The target is the bacterial ATP-dependent Clp protease adapter protein ClpS: MSQNDQQGDVATQKKSKTKAQKPRLFKVIFHNDDYTTMEFVVRALEVIFNKSPAEATQIMLRIHKRGQGVAGVYSREVAETKVHQTKEWARQEGHPLMVTMEPE

The starting nanobody, numbered sequentially along its chain: QVQLQESGGGLVQAGGSLRLSCVASGRNYRLIDVVWFRQAPGKERKFVAAINGRATGYAESVKGRFTISRDNAKNTVHLQMNSLKPEDTAVYYCHSDDEEVQETYWGKGTQVTVSS

Predicted structure:
């Protein structure tokens, strides 16, 4: 009955909630363009993607220099939400920032 | 299961203030990362403000008027809305991503109506 212990112990499973879901992970990708400001990209990475100032700057430079950069890796639901949030914010501020997601 | 709940909405005259709150219930979830959106009837949902453990960010249309903050002792995120304008009229939603378990949570929304 060892499998029932794993299924029946809610308190134990709260610490291992990622095990209850086996989602395919997705990279969220920012794409470079000539109009979106570096400042906006850094703010979005810090605020929406929880990057430190140093990490956000490094990702922004990669986007600028290499044409794209990975903002984070998440489940489908989380990735979709972050893509939507970032695109809506960018559009509101007049930035044509393209944000996509793809399987890791 | 985590549930988010907004409160503090209502009817207010232009130039007035409201303070919205976002709380989490269901399980012991620390409300650290919160994004506020708003949606007017027939319009797209729009970003308003966000807070996480490091930073805050604001839509340009609300900078200087709105302030997002977190009360860690009460596990509550607030959106202080000053100098309200009729165009701020919308349903305001709070949202939080739980990156530990890769889930996303939305509140049901609170109506803010700003009359001239």
């Amino acid at each position: 009955m060892s499998q029932n212990d794993q299924q029946g112990d809610v308190a134990t499973q709260k610490k291992s909630k990622t095990k209850a879901q086996k989602p395919r992970l997705f990279k969220v990708i920012f794409h470079n363009d000539d109009y979106t400001t570096m400042e906006f990209v850094v703010r979005a990475l810090e605020v929406i993607f929880n990057k430190s100032p140093a990490e956000a700057t490094q990702i922004m430079l990669r986007i600028h220099k290499r044409g794209q950069g990975v903002a984070g890796v998440y489940s489908r639901e989380v990735a979709e939400t972050k893509v939507h949030q970032t695109k809506e914010w960018a559009r509101q501020e007049g930035h044509p920032l393209m944000v996509t997601m793809e399987p890791e | 299961q985590v549930q988010l709940q907004e409160s503090g909405g209502g009817l207010v005259q232009a130039g007035g203030s409201l303070r919205l709150s976002c709380v989490a219930s269901g399980r012991n979830y620390r409300l650290i990362d919160v994004v506020w959106f708003r949606q007017a009837p027939g319009k797209e949902r729009k970003f308003v403000a966000a807070i996480n453990g490091r930073a805050t960010g604001y839509a340009e249309s609300v900078k200087g008027r709105f302030t997002i903050s977190r009360d860690n002792a009460k596990n509550t995120v607030h959106l202080q809305m000053n100098s309200l304008k009729p165009e701020d009229t919308a349903v305001y939603y709070c949202h939080s991503d739980d990156e530990e378990v890769q889930e996303t949570y939305w509140g049901k929304g609170t109506q803010v109506t700003v009359s001239s």

All structures and binding effects described here come from computational prediction, and none were measured.

The first design was Asn52→Val + Arg54→His, both in the binder's CDR2 loop. Asn52 hydrogen-bonded to the backbone of the target's Glu46 and Val47, while Arg54 rested against the target's Ser52. Following these mutations, the binder was predicted to bind far more weakly than the start, and no reliable pose emerged. Valine's side chain cannot form hydrogen bonds, a plausible cause, though His54 may have contributed.

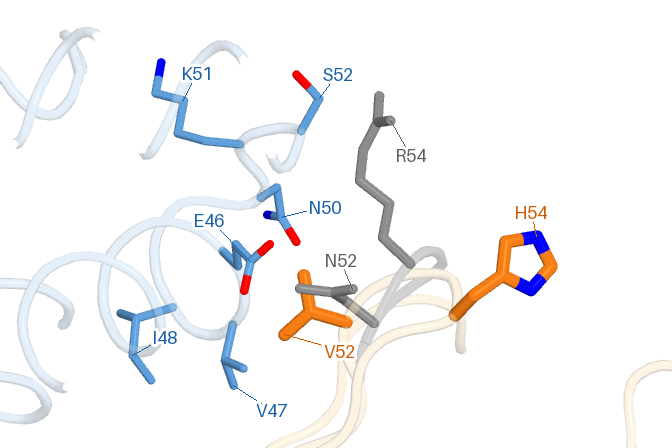
Asn52→Val + Arg54→His, overlaid on the earlier pose near target Glu46, Val47 and Ser52, with old side chains gray, new ones orange and target residues blue. Throughout, dashed lines are the polar contacts of just the one model drawn; some don't hold up in repeat predictions, and the text doesn't count them.

Arg54→Lys + Tyr58→Asn changed the arginine beside target Ser52 and a CDR2 tyrosine that grazed target Trp89. This variant's engagement with the target likely faded sharply. Asn58 still grazed Trp89 and binder Asn52 settled against target Val47, but Lys54 found no stable partner. Positive charge alone may not replace arginine's broad tip, although the missing tyrosine ring could also matter.

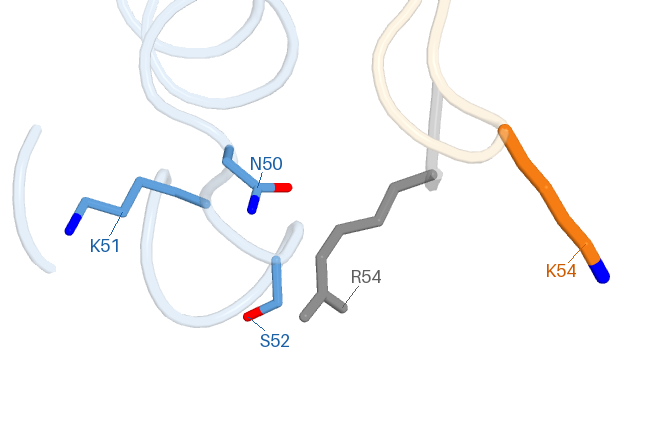
Arg54→Lys beside target Asn50, Lys51 and Ser52.

Next came Arg27→Lys + Asp97→Gly. Arg27, in CDR1, had no lasting target contact, whereas Asp97, in CDR3, lay against target Val78 and formed a salt bridge with Lys82. Compared with the running best, the pair produced looser predicted binding. Neither new residue engaged the target, and binder Lys63 ended up near the similarly charged target Arg43. Losing the salt bridge was the likeliest cost.

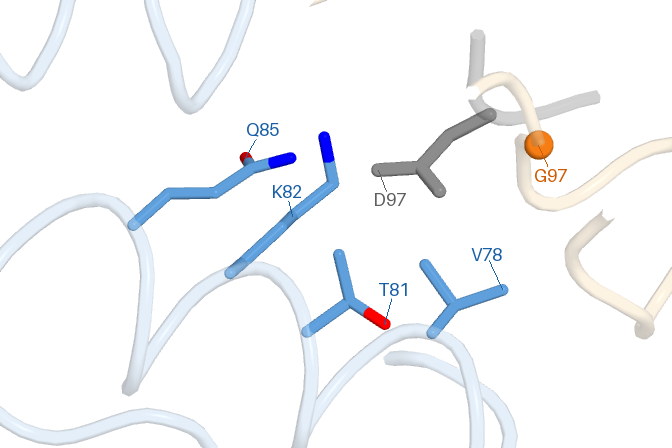
Asp97→Gly near target Val78 and Lys82.

Asn52→Met + Val101→Thr replaced the asparagine that bonded to the target's backbone, along with a CDR3 valine that made no consistent contact. The prediction placed this design far below the running best, without a dependable pose. Like valine, methionine cannot donate a hydrogen bond to a backbone carbonyl, which again suggested that position 52 needs its amide.

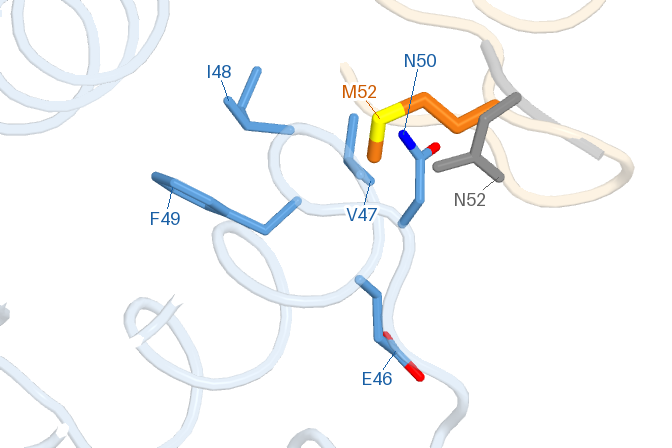
Asn52→Met overlaid on the earlier pose, near target Glu46 and Val47.

In Thr56→Ala + Glu103→Lys, the CDR2 threonine had bonded through its backbone to target Arg43, and the CDR3 glutamate had only brushed target Val78. The model pointed to improved binding, and this design became the running best. Ala56 kept the bond, which needs no particular side chain. Lys103 lightly touched target Glu77 and Val78, and binder Thr104 gained a backbone hydrogen bond to Glu77. Trading a negative charge for a positive one near that glutamate may have helped, but the mutations were not tested separately.

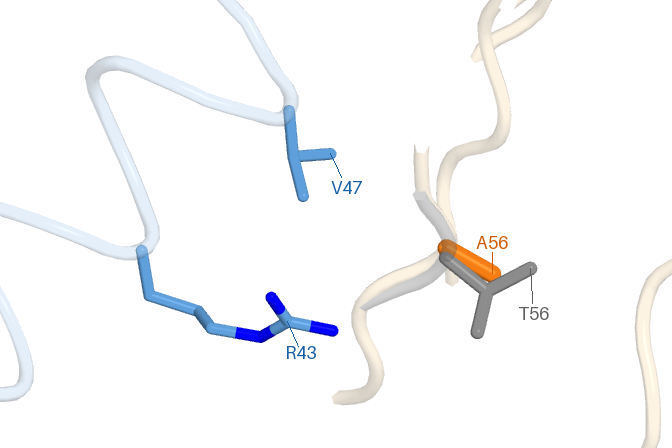
Thr56→Ala beside target Arg43 and Val47.

Val35→Ala + Ala55→Lys followed. Val35, in CDR1, leaned on target Gln85, and Ala55, in CDR2, just reached target Arg43 and Val47. With these mutations, the binder was expected to bind much more weakly, and it could not be placed with confidence. A long, positive lysine may have been unwelcome beside Arg43, while the smaller residue at 35 may have left a gap.

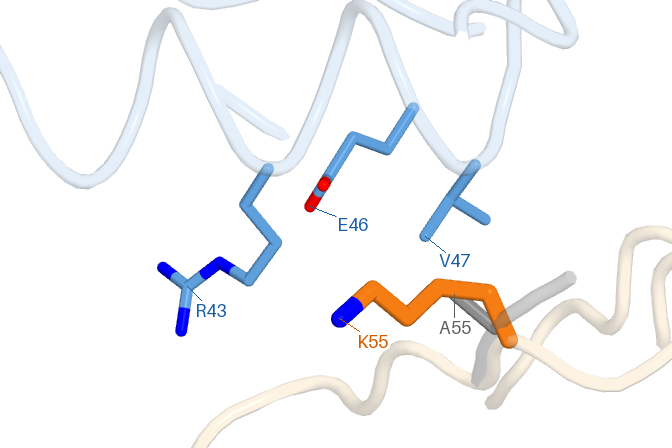
Ala55→Lys near target Arg43, Glu46 and Val47.

Gly57→Arg + Glu99→Phe altered a CDR2 glycine that skimmed target Val47 and Trp89, and a CDR3 glutamate that lay against target Tyr74 and paired with Lys82. Engagement with the target likely fell steeply, and the pose was uncertain. Phenylalanine cannot form a salt bridge, and arginine may have been too bulky for the space over glycine.

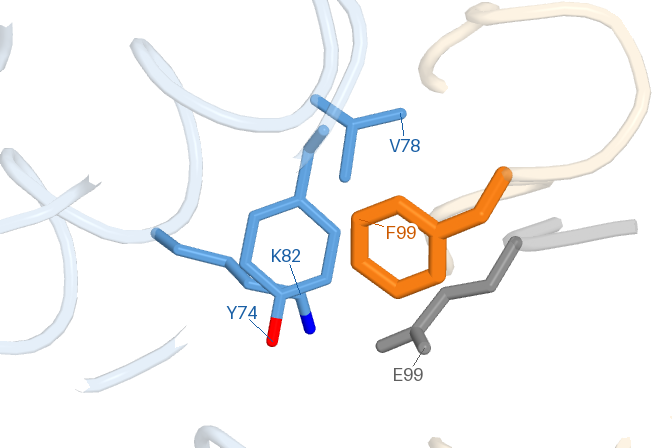
Glu99→Phe overlaid on the earlier pose, near target Tyr74, Val78 and Lys82.

Tyr58→Arg + Lys103→Asn involved two peripheral residues, the tyrosine near target Trp89 and the lysine near target Glu77 and Val78. Against the running best, they gave far looser modelled binding. Both replacements kept those faint contacts, and Arg58 also brushed target Glu93, but binder Thr104 lost its backbone bond to Glu77. That fitted a supporting role for Lys103, though such small contact changes did not fully explain the drop.

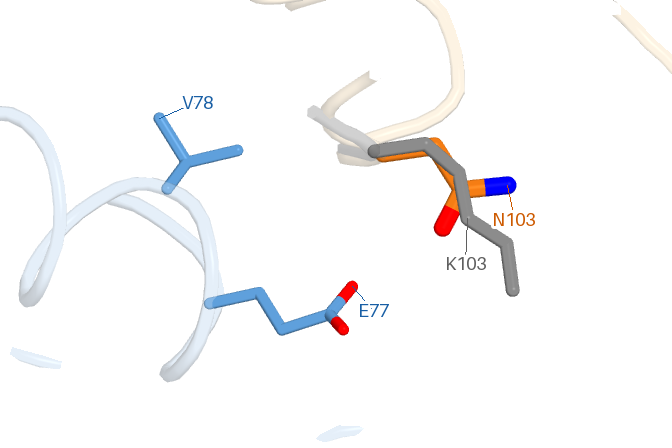
Lys103→Asn beside target Glu77 and Val78.

The next design was Arg54→Lys + Thr104→Asp. In the running best, Arg54 bonded to the backbone of target Asn50 and touched Ser52. Thr104 hydrogen-bonded to target Glu77 and nestled against it, Val78 and Thr81. The computed result fell far below the running best, with no trustworthy pose. Aspartate would probably repel Glu77 and lacks threonine's methyl group, though Lys54 was also a suspect.

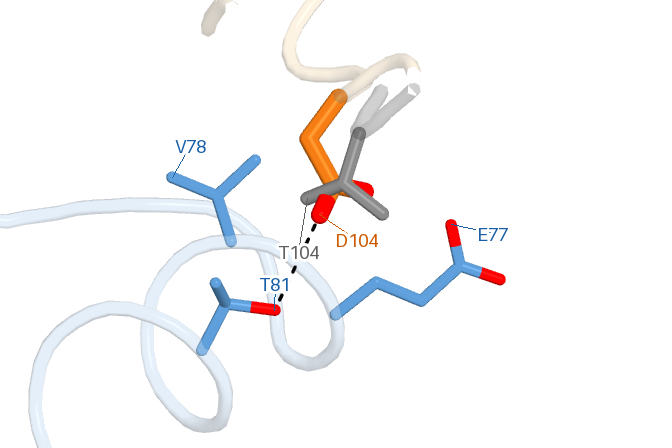
Thr104→Asp near target Glu77, Val78 and Thr81.

Arg54→Asn + Gly57→Leu changed the arginine at target Asn50 and Ser52, and the glycine facing target Val47 and Trp89. The model indicated severely impaired binding and offered no convincing pose. Asparagine may have been too short to stand in for arginine, and leucine, despite its hydrophobic surroundings, may have been too large.

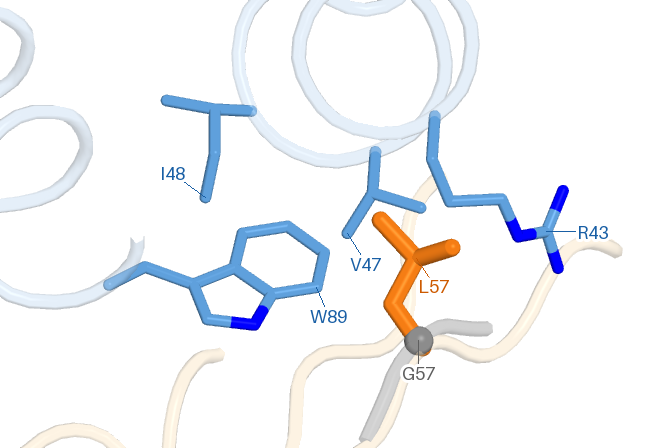
Gly57→Leu overlaid on the earlier pose, near target Val47 and Trp89.

Arg54→Lys + Gln102→Asn made two conservative swaps. Arg54 contacted target Asn50 and Ser52, while Gln102, in CDR3, lay along target Tyr74 and Ser75 and shared backbone hydrogen bonds with the serine. Afterward, the binder was predicted to bind far more weakly. Lys54 kept the bond to Asn50 but lost Ser52. Asn102 still bonded to Ser75, but lost Tyr74 and the backbone bonds, suggesting that glutamine's extra carbon provides useful reach.

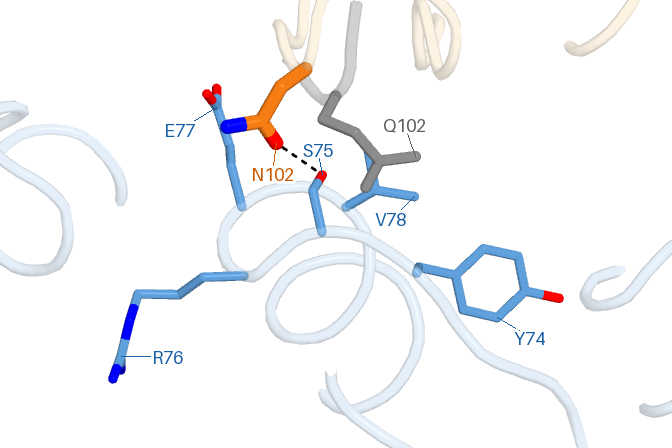
Gln102→Asn near target Tyr74 and Ser75.

Arg54→Ser + Gly57→Arg again replaced the arginine by target Asn50 and the glycine by target Val47 and Trp89. This variant's engagement likely weakened. The binder adopted a different pose, with Ser54 bonding backbone to backbone with target Val47 and Arg57 lying against target His84 and Gln85. The shift suggested that the original arrangement had no room for a large residue at 57.

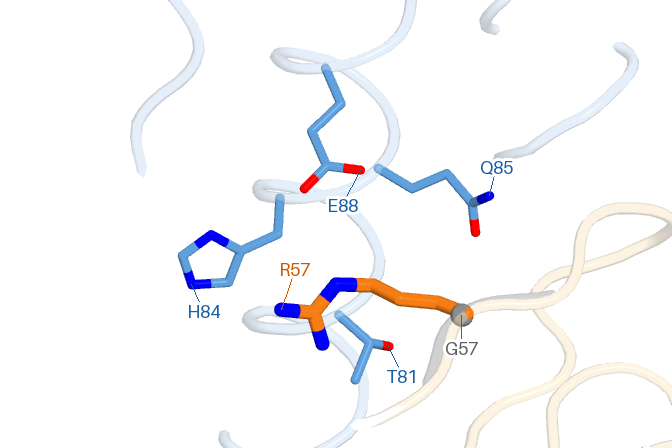
Gly57→Arg near target His84 and Gln85, with the old binder overlaid on the new pose.

In Val35→Ile + Glu99→Thr, the valine had rested on target Gln85, and the glutamate had contacted target Tyr74 and Lys82. The combination produced looser predicted binding than the running best. Ile35 only grazed Gln85 despite its greater size. Thr99 kept the Tyr74 contact but lost the salt bridge, which pointed to charge as an important part of Glu99's contribution.

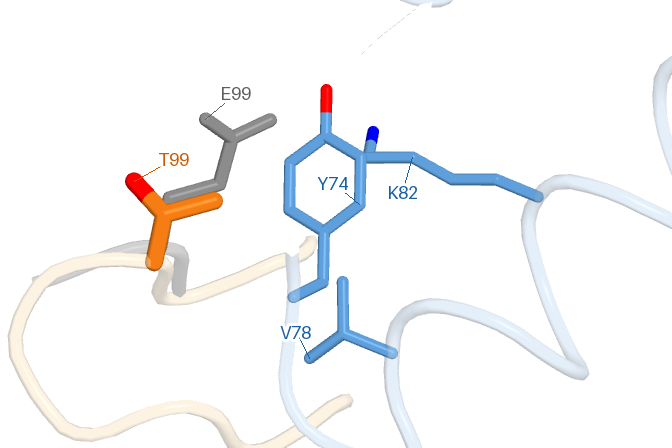
Glu99→Thr near target Tyr74 and Lys82.

Gly53→Asp + Arg54→Lys changed a CDR2 glycine with no stable target contact and the neighboring arginine at target Asn50 and Ser52. The prediction put this design below the running best. Asp53 found no partner, and Lys54 only brushed Asn50. Lysine again seemed an incomplete substitute, though losing glycine's flexibility could also have disturbed the loop.

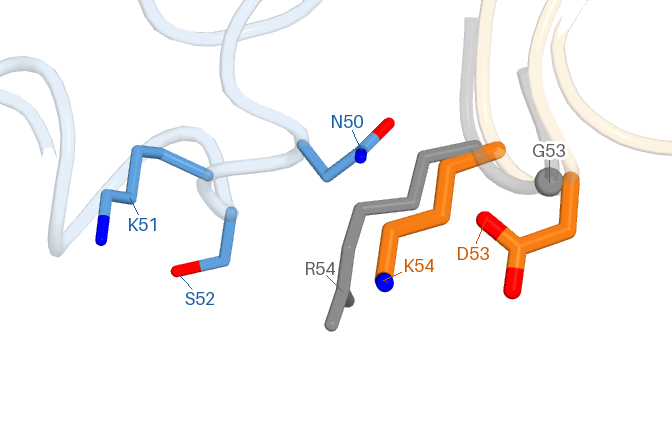
Gly53→Asp + Arg54→Lys beside target Asn50, Lys51 and Ser52.

Ala50→His + Gln102→Asn took a CDR2 alanine in light contact with target Val47 and Ile48, plus the glutamine at target Tyr74 and Ser75. The model returned greatly impaired binding and no credible pose. Histidine may have crowded the hydrophobic patch, compounding the shorter reach of Asn102.

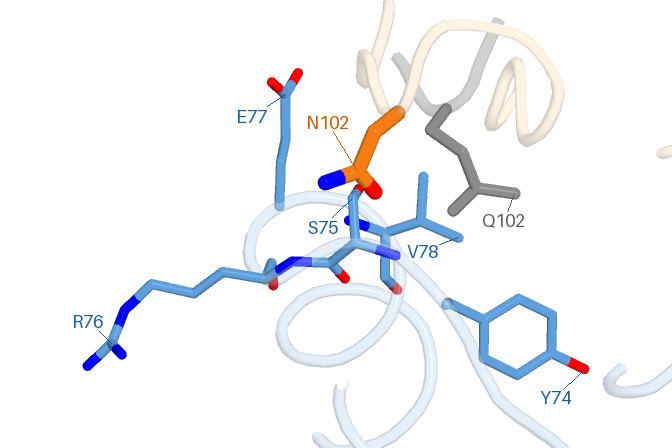
Gln102→Asn overlaid on the earlier pose, near target Tyr74 and Ser75.

Asp33→Asn + Gly57→Ala replaced a CDR1 aspartate with no steady partner and the glycine that skimmed target Val47 and Trp89. Following these mutations, the binder was predicted to bind more strongly, and this became the running best. Ala57 sat against both residues, while Asn33 just reached target Asn50. Binder Ala50 also closed onto Val47 and binder Glu60 onto target Glu93, although a few contacts lapsed, including binder Asn52's bond to Val47. One methyl group probably filled a space too small for leucine or arginine, though removing the charge at 33 may also have helped.

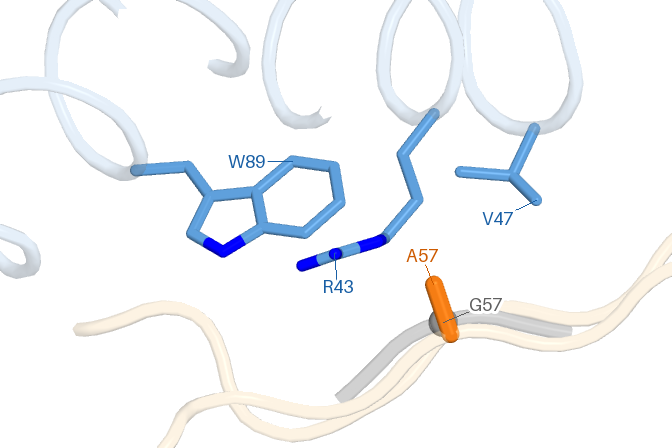
Gly57→Ala near target Arg43, Val47 and Trp89.

Asn33→Lys + Ala56→Thr changed the asparagine grazing target Asn50 and restored the original residue at 56, where alanine now only brushed target Val47. Engagement with the target likely intensified, and both mutations were carried forward. Lys33 lay against target Ile48 and hydrogen-bonded to its backbone, despite the like charge of target Lys82 nearby. Binder Asn52 regained its bond to Val47, and binder Glu99 met target Asn50. Thr56 made only faint contacts, so lysine's long reach and bonding tip seemed the likelier explanation.

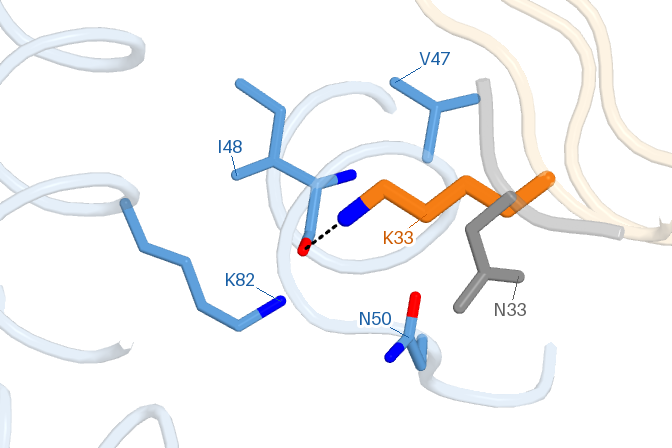
Asn33→Lys near target Ile48, Asn50 and Lys82.

Lys33→Leu + Glu99→Ile replaced the lysine bonded to target Ile48 and a glutamate that now bonded to target Asn50, touched Tyr74 and paired with Lys82. Compared with the running best, the pair produced much looser predicted binding. Leu33 merely grazed target Val47, Ile48 and Lys82, and Ile99 kept only Tyr74. Hydrophobic bulk apparently could not make up for the lost hydrogen bonds and salt bridge.

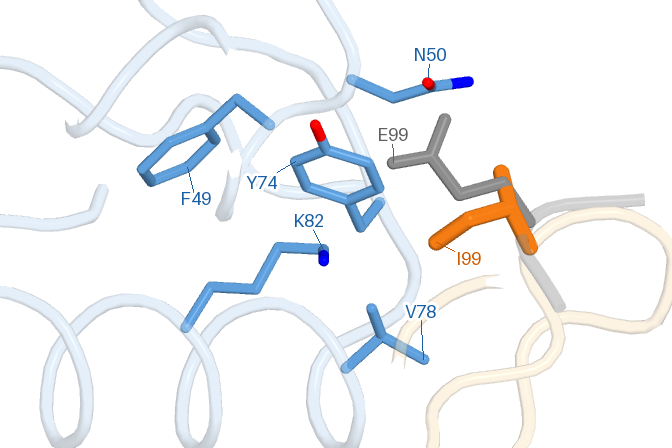
Glu99→Ile near target Asn50, Tyr74 and Lys82.

The best design overall came from Asn33→Lys + Ala56→Thr. It differed from the start by Asp33→Lys + Gly57→Ala + Glu103→Lys, and was predicted to bind far better, with a confidently modelled interface.

Its sequence was: QVQLQESGGGLVQAGGSLRLSCVASGRNYRLIKVVWFRQAPGKERKFVAAINGRATAYAESVKGRFTISRDNAKNTVHLQMNSLKPEDTAVYYCHSDDEEVQKTYWGKGTQVTVSS

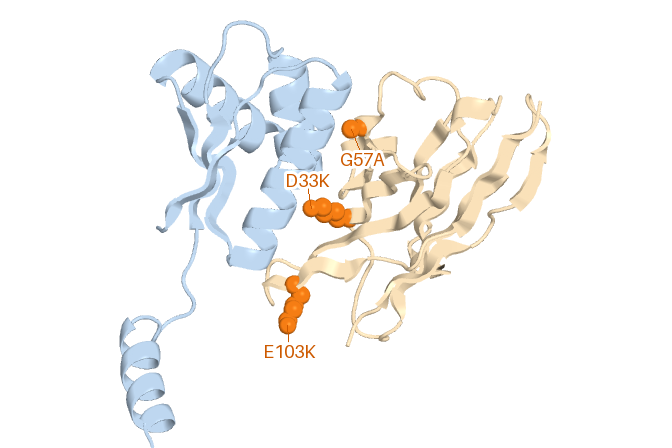
The final complex, with the target pale blue, the binder pale orange and side chains that differ from the start as orange spheres.

The predictions favored hydrogen-bond donors facing the target's backbone from Glu46 to Ile48, supplied by binder Asn52 and Lys33. They favored small side chains around target Val47, with alanine at binder positions 50, 55 and 57. In CDR3, they favored acidic Asp97 and Glu99 opposite target Lys82, the reach of Gln102 along target Tyr74 and Ser75, and the small, polar Thr104 at target Glu77, possibly helped by Lys103. The binder's framework residues Phe37, Lys46, Phe47 and Glu60, together with His95, contacted the target helix from Gln85 to Glu93 but were never varied.

Because mutations always came in pairs, these preferences remained inferences. The predictions argued against bulk at binder positions 50, 55 and 57, hydrophobic replacements at 33 and 52, removing the acids at 97 and 99, shortening Gln102, and placing an acid at 104. Every design that replaced Val35, Arg54 or Tyr58 also fared worse, so the predictions favored keeping them, even though none was a prominent contact in the final model.